The target is large ribosomal subunit protein eL33 from Thermoprotei.

Target sequence: MRLEGYIVSFRRGQKRYYPRQVLVELKGVTYKDAHKVIGRKVVWIHPVTGEKFVGRIVKMHGRKGRAIAYFERHLPGQAVGGKVLVS

Starting binder sequence: DFKFHIEQLIELMKRFLAFSPEEKREFRRIMIDAIRDIKQDILEEGERNPRYAEEARELARMLDRVIRRLERDPERADEIVEEAIRELRRAQ

Here is the predicted structure of the unmutated complex.
């Protein structure tokens, strides 16, 4: 069953940037759904080039449907606000 | 607050155990990095709230042992993760 959401922001560090780690918000998901989403692939497709960026959900963030995803490659800044699909 | 972190660690580790050998090889590095991240979250929360500082350090030491074992002995990753899950459940 497909799950969708969007990229909220890049994860921030105090002394360095974590451009491969992003905060995503997942539709219809709460913290109780962690067993359903942790480890799953998350995909962002560049809306202009069609280039596919793949990551994985590694932990939930707070009690709502937000999570931290680690991407295999550096995402461009324009990914913020972009739609993601979870497989 | 540490209950939530422990639950997420357990779910991450259970997911690793459920993967095929090929997926485990890909996910192992991701899992190690995620364990480090959660350890740092735990330590930061302990610094902000002194009544949790000792528990935070105990958890961090346990997670450091898990990380070192995973890095040193990738062929025993399943065994190491299974033991880590048991330790985390006892810490709840």
């Amino acid at each position: 069953m497909r799950l969708e959401g969007y990229i909220v922001s890049f994860r921030r560090g105090q002394k360095r940037y974590y451009p491969r780690q992003v905060l995503v918000e997942l539709k219809g998901v709460t913290y109780k759904d962690a067993h359903k989403v942790i480890g799953r692939k998350v995909v962002w497709i560049h809306p202009v080039t069609g280039e596919k960026f793949v990551g994985r959900i590694v932990k939930m963030h707070g009690r709502k449907g937000r999570a931290i995803a680690y991407f295999e490659r550096h995402l461009p800044g324009q990914a913020v606000g972009g739609k993601v699909l979870v497989s | 607050d540490f209950k939530f972190h422990i639950e997420q660690l357990i779910e991450l580790m259970k997911r690793f155990l459920a993967f095929s050998p090929e997926e485990k090889r890909e996910f192992r590095r991701i899992m190690i990095d995620a364990i480090r991240d959660i350890k740092q979250d735990i330590l930061e929360e302990g610094e902000r709230n002194p009544r949790y500082a000792e528990e935070a350090r105990e958890l961090a030491r346990m997670l450091d042992r898990v990380i070192r074992r995973l890095e040193r002995d990738p062929e025993r990753a399943d065994e190491i993760v299974e033991e880590a899950i048991r330790e985390l459940r006892r810490a709840q």

All structures and binding effects described here come from computational prediction, not from measurement.

Problem: The starting binder is the first baseline, and its F27, in helix 2, rests against target G39 and R56. Evaluate the effect of F27H on predicted affinity.

Solution: Predicted affinity decreases sharply, and the baseline stands. The candidate cannot be placed reliably on the target. Glycine has no side chain and leaves the backbone exposed, a surface that a phenyl ring probably covers better than a smaller, polar imidazole.

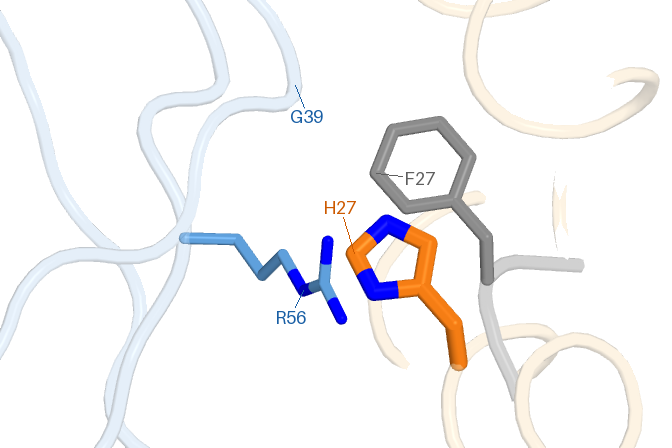
F27H beside target G39 and R56, with the old side chain gray, the new one orange and target residues blue. Dashes in these pictures mark polar contacts in a single prediction; some don't hold up in repeat predictions, and the text doesn't count them.

Problem: Binder F19, in a loop, also lies against target G39. Would F19Y be considered an affinity-maturing mutation in the model?

Solution: No, it severely erodes predicted affinity and is dropped. No dependable binding arrangement emerges. Tyrosine adds only a hydroxyl, which may lack room or a hydrogen-bond partner here.

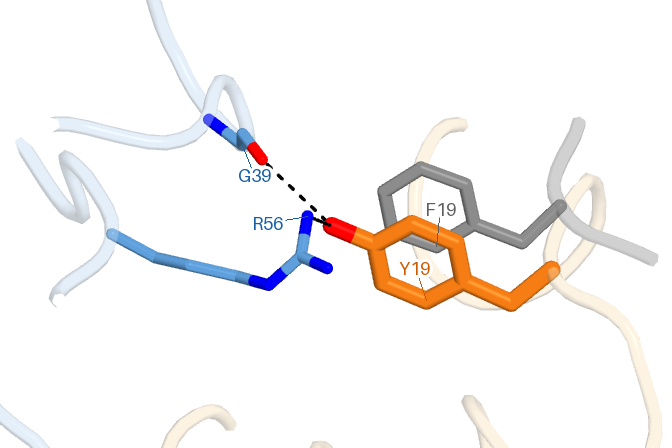
F19Y with target G39 and R56.

Problem: Binder I30, in helix 2, touches target R56, while V81, in helix 4, makes no lasting target contact. Does the candidate combining I30M and V81A represent an improvement in predicted binding?

Solution: Yes, a predicted improvement, and it becomes the baseline. M30 reaches target Y70 as well as R56, and A81 stays off the interface. Binder Q8, F19 and D37 gain contacts with target I38, R56 and K59, respectively. Methionine's reach could help, as could an indirect effect of alanine, so neither mutation alone gets the credit.

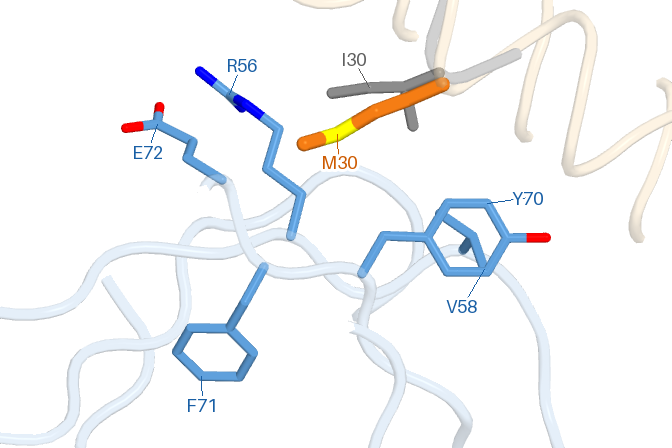
I30M with target R56, V58, Y70, F71 and E72.

Problem: Binder D41, in helix 2, forms a salt bridge with target K59. How does predicted binding shift, if at all, with D41Q?

Solution: It shifts far downward, so D41 stays. Q41 still hydrogen-bonds to K59, but binder D37 no longer nestles against that lysine. A neutral amide seems a poor substitute for a negative charge on this basic patch.

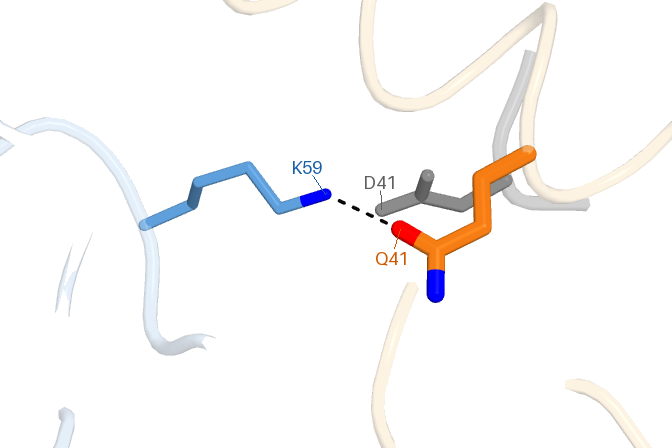
D41Q with target K59.

Problem: Binder Q8, in helix 1, touches target I38 and M60 and hydrogen-bonds to the M60 backbone. Rank Q8I against the baseline: which is predicted to bind more strongly?

Solution: The baseline, by a wide margin, and it is kept. The candidate's position on the target is uncertain. Isoleucine might seem suited to these nonpolar neighbors, but its side chain cannot form the hydrogen bond, which likely matters more.

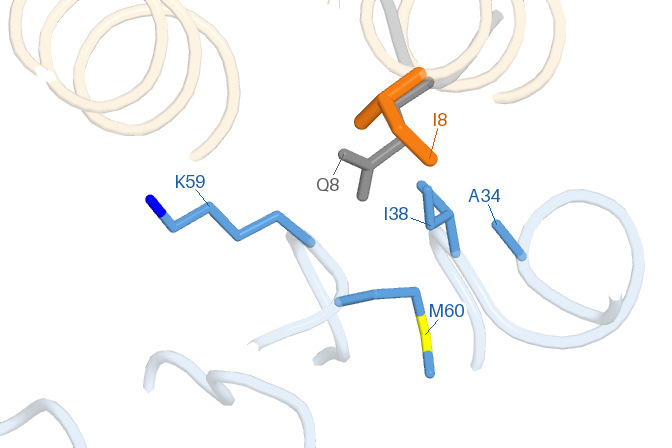
Q8I with target A34, I38, K59 and M60.

Problem: In the baseline, binder F27 covers target G39 and R56. Could F27L give a tighter modelled hold on the target?

Solution: No, the modelled hold is much looser, and F27 stays. L27 leaves G39 and only grazes R56, although binder M30 picks up target V58. Together with the histidine result, this suggests a need for a broad, nonpolar ring.

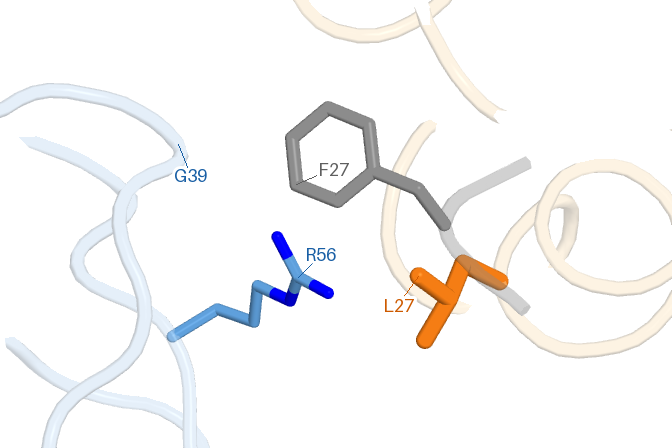
F27L with target G39 and R56.

Problem: Binder E11, in helix 1, touches target H35 and I38. Binder D37, in helix 2, lies against target K59, forms salt bridges with it and R11, and hydrogen-bonds to Y70. Evaluate the joint effect of E11L and D37N on predicted affinity.

Solution: Predicted affinity decreases steeply, and both mutations are discarded. The complex is too uncertain to show new contacts. Removing the charge behind D37's salt bridges is a plausible cause, but its effect cannot be separated from that of E11L.

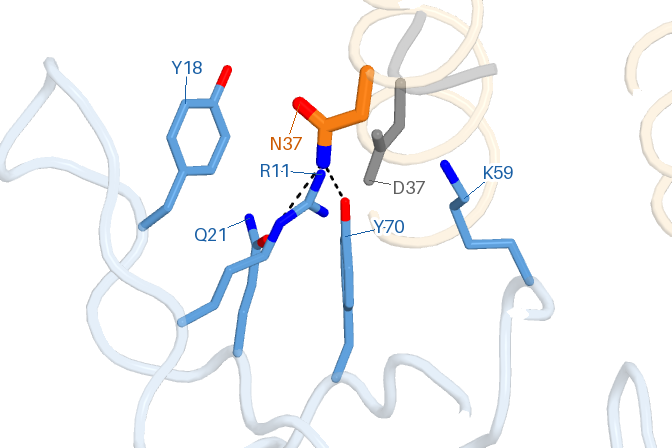
D37N with target R11, Y18, Q21, K59 and Y70.

Problem: Binder L12, in helix 1, sits against target I38. Would L12Y be expected to mature affinity?

Solution: No, it greatly erodes predicted affinity, so leucine remains. The candidate finds no convincing fit. A long ring with a polar tip probably crowds a spot suited to a compact, nonpolar side chain.

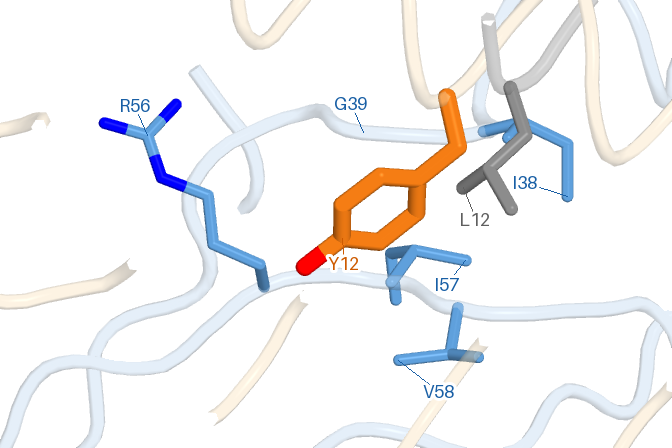
L12Y with target I38, G39, R56, I57 and V58.

Problem: Binder E23, in helix 2, makes a salt bridge with target R56. Does E23N represent an improvement in computed binding?

Solution: No, it is a large computed regression and is rejected. N23 merely brushes R56, and the hydrogen bond from the binder's D33 backbone to target Y70 disappears. Shorter and uncharged, asparagine presumably cannot hold the arginine as glutamate does.

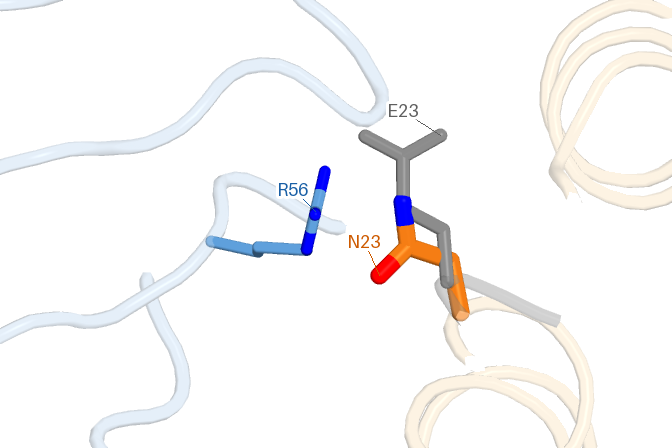
E23N with target R56.

Problem: Binder D37 pairs with the charges of target R11 and K59 and hydrogen-bonds to Y70. Which way, if any, does predicted binding shift with D37W?

Solution: It shifts far downward, and D37 is retained. The model gives no trustworthy complex. Tryptophan removes the charge and adds bulk within a polar network. Both candidates lacking this aspartate fare badly, consistent with a need for a small acid.

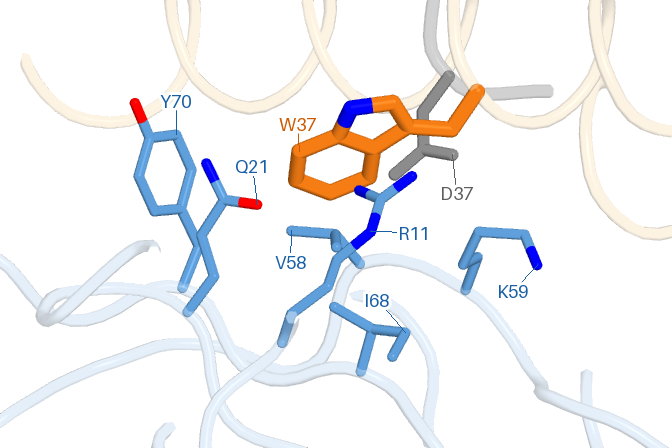
D37W with target R11, Q21, V58, K59, I68 and Y70.

Problem: Binder D33, in helix 2, touches target Y70 and hydrogen-bonds to it through its own backbone. Rank D33Y against the baseline for predicted binding strength.

Solution: The baseline is predicted to bind far more strongly and stays. Y33 makes no persistent target contact, and binder D37 loses its hydrogen bond to Y70. A backbone bond needs no particular side chain, so the larger ring may act by disturbing how the helix sits.

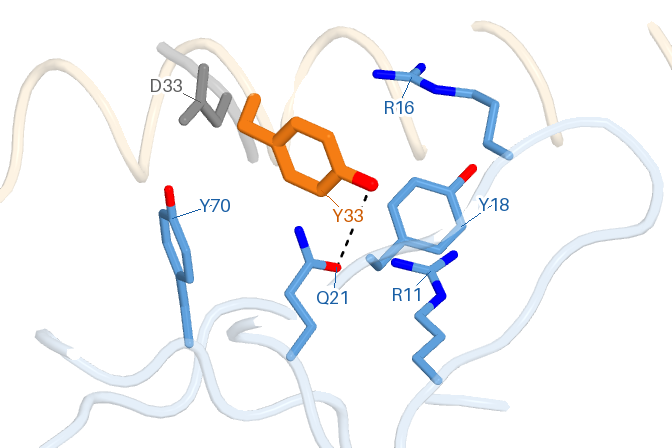
D33Y with target R11, R16, Y18, Q21 and Y70.

Problem: Binder R15, in helix 1, hydrogen-bonds to the backbone of target I38 and leans on G39. Could R15N tighten the predicted hold?

Solution: No, the predicted hold is much looser, and R15 stays. How the candidate would dock is unresolved. Asparagine can donate hydrogen bonds, but is probably too short to reach the backbone that arginine engages.

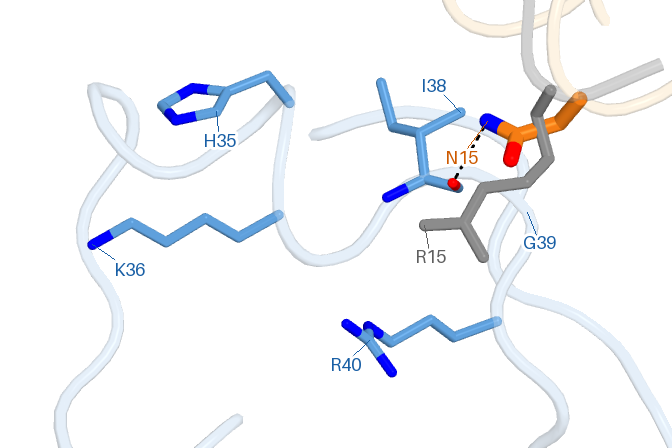
R15N with target H35, K36, I38, G39 and R40.

Problem: Binder D41 still has its salt bridge with target K59. Evaluate the effect of D41Y on computed affinity.

Solution: Computed affinity decreases greatly, leaving the baseline unchanged. No credible placement is found. Glutamine and tyrosine differ widely in shape, yet both are neutral, which points to the lost charge as their shared problem.

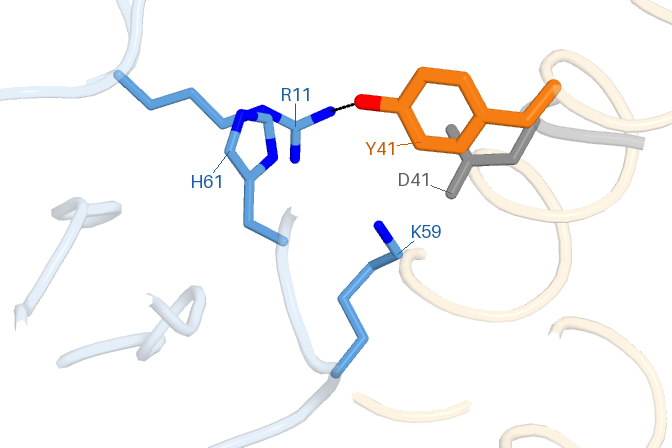
D41Y with target R11, K59 and H61.

Problem: Binder F4, in helix 1, contacts target Y31, A34 and M60. Binder Q8 touches target I38 and M60 and hydrogen-bonds to the M60 backbone. Would F4H together with Q8M be expected to mature affinity?

Solution: No, the pair erodes predicted affinity and is dropped. H4 keeps only Y31, while M8 touches I38, K59 and M60 without the hydrogen bond. Binder D37 and E44 gain salt bridges with target R16, evidently not enough to compensate. Reduced nonpolar contact, the missing hydrogen bond or both could be responsible.

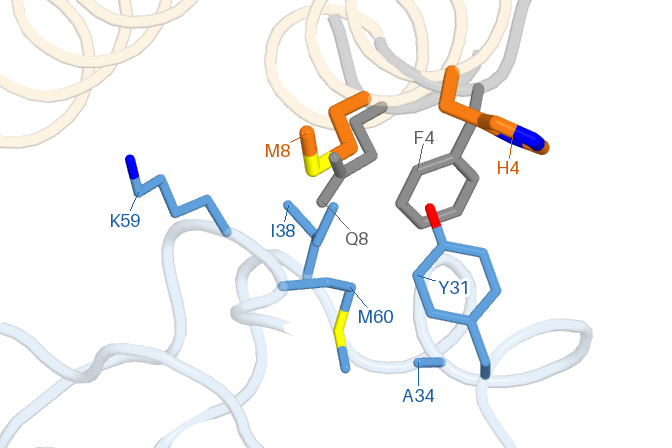
F4H and Q8M with target Y31, A34, I38, K59 and M60.

Problem: Binder Q8 lies against target I38 and M60, with its amide bonded to the M60 backbone. Does Q8N represent an improvement in predicted binding?

Solution: Yes, a predicted improvement, and this candidate is the new baseline. N8 preserves the hydrogen bond and the M60 contact while exchanging I38 for K59. Binder F4 gains target G62, and binder M30 gains target V58. Binder D37 switches its salt bridge from target R11 to R16, while binder F19 and D33 no longer rest on target R56 and Y70, respectively. The shorter amide may let helix 1 settle more snugly while keeping its anchor.

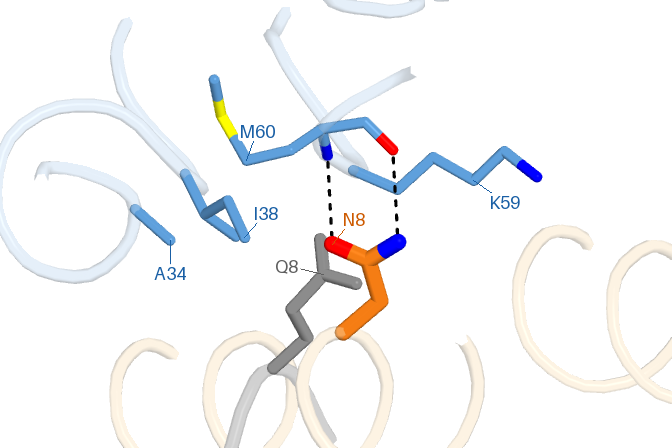
Q8N with target A34, I38, K59 and M60.

Problem: Binder F19 rests on target G39 in this baseline. How does modelled binding shift, if at all, with F19W?

Solution: It shifts far downward, so F19 stays. W19 still touches G39, but binder E26 now lies near the like charge of target E72. That repulsion may contribute, though the contacts do not fully explain the loss. With tyrosine also disfavored, the site seems to resist rings larger or more polar than phenylalanine's.

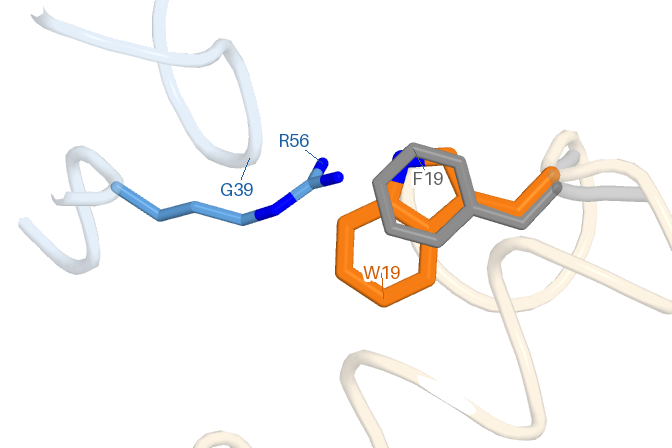
F19W with target G39 and R56.

Problem: Binder L12 now touches target I38 and V58. Rank L12E against the baseline: which is expected to bind more strongly?

Solution: The baseline is expected to be far stronger and is kept. The candidate has no well-defined binding mode. Burying a charge against isoleucine and valine is likely costly, and, like tyrosine, glutamate brings a polar group to a nonpolar patch.

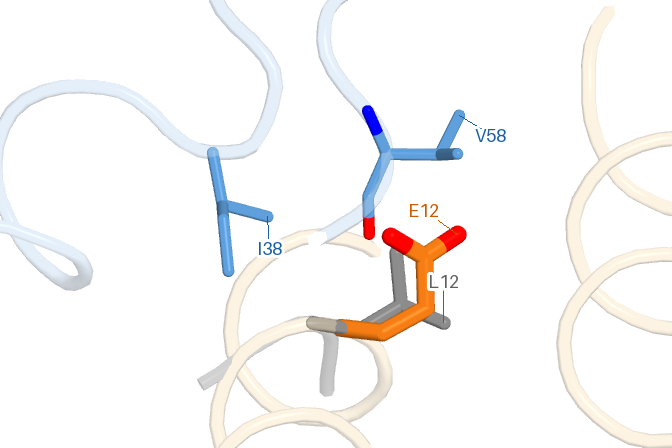
L12E with target I38 and V58.

Problem: Binder N8 contacts target K59 and M60 and hydrogen-bonds to the M60 backbone. Could N8W give a tighter computed hold?

Solution: No, the computed hold is much looser, and N8 remains. W8 touches I38, K59 and M60 but lacks the hydrogen bond. Binder F4 loses target M60 and G62, and binder F19 loses target G39, although binder D37 gains salt bridges with target R11 and K59. The bulky ring probably displaces helix 1, and the favored residues here are both amides that bond to the backbone.

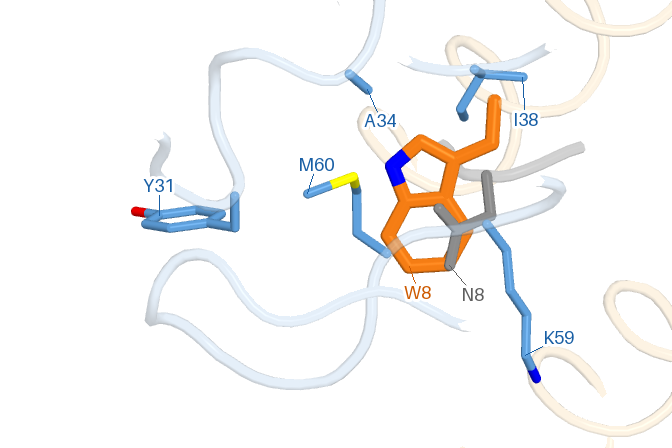
N8W with target Y31, A34, I38, K59 and M60.

Problem: Binder M30 spans target R56, V58 and Y70. Evaluate the effect of M30I, which restores the starting residue, on predicted affinity.

Solution: Predicted affinity increases, and the mutation is carried forward. I30 touches only R56, so the contacts do not explain the gain. The result casts doubt on methionine's part in the earlier improvement and hints that V81A helped. However, position 8 has since changed, and V81A is never tested alone.

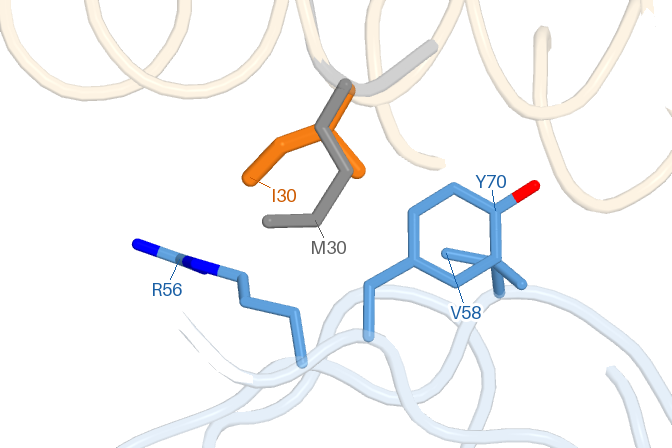
M30I with target R56, V58 and Y70.

This candidate is the best overall. It differs from the start only by Q8N and V81A, has a confidently modelled interface and is predicted to bind far better.

Final binder sequence: DFKFHIENLIELMKRFLAFSPEEKREFRRIMIDAIRDIKQDILEEGERNPRYAEEARELARMLDRVIRRLERDPERADEIAEEAIRELRRAQ

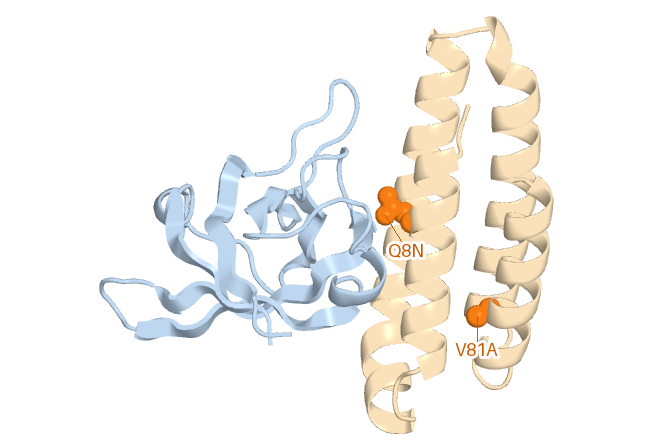
The final complex, with the target pale blue, the binder pale orange and side chains that differ from the start as orange spheres.

Against this target, the predictions favor nonpolar side chains of the right size, held in place by bonds to the target backbone. Binder F19 and F27 cover target G39, with F27 also meeting R56, and phenylalanine outperforms every replacement tried at either position. Binder L12 suits target I38, and binder F4 lies against target Y31 and M60 through G62, though its role is not isolated. Binder position 8 favors a short amide that bonds to the target M60 backbone, and position 15 favors arginine, which reaches the backbone of target H35 and I38. With N8 and A81 present, isoleucine is preferred to methionine at binder position 30.

The predictions also favor acids facing the target's basic residues. In the final model, binder D41 pairs with target R11, R16 and K59, while binder D37 pairs with R16 and hydrogen-bonds to target Q21 and Y70. Binder E26, E44 and E47 pair with target R56, R16 and K15, respectively. Binder E23 and D33 are also worth keeping, although neither has a steady contact in that model. The changes to avoid are neutralizing the tested acids, introducing polar groups at binder positions 12, 19 or 27, giving up the hydrogen bond at position 8, and adding bulky rings where smaller side chains already fit.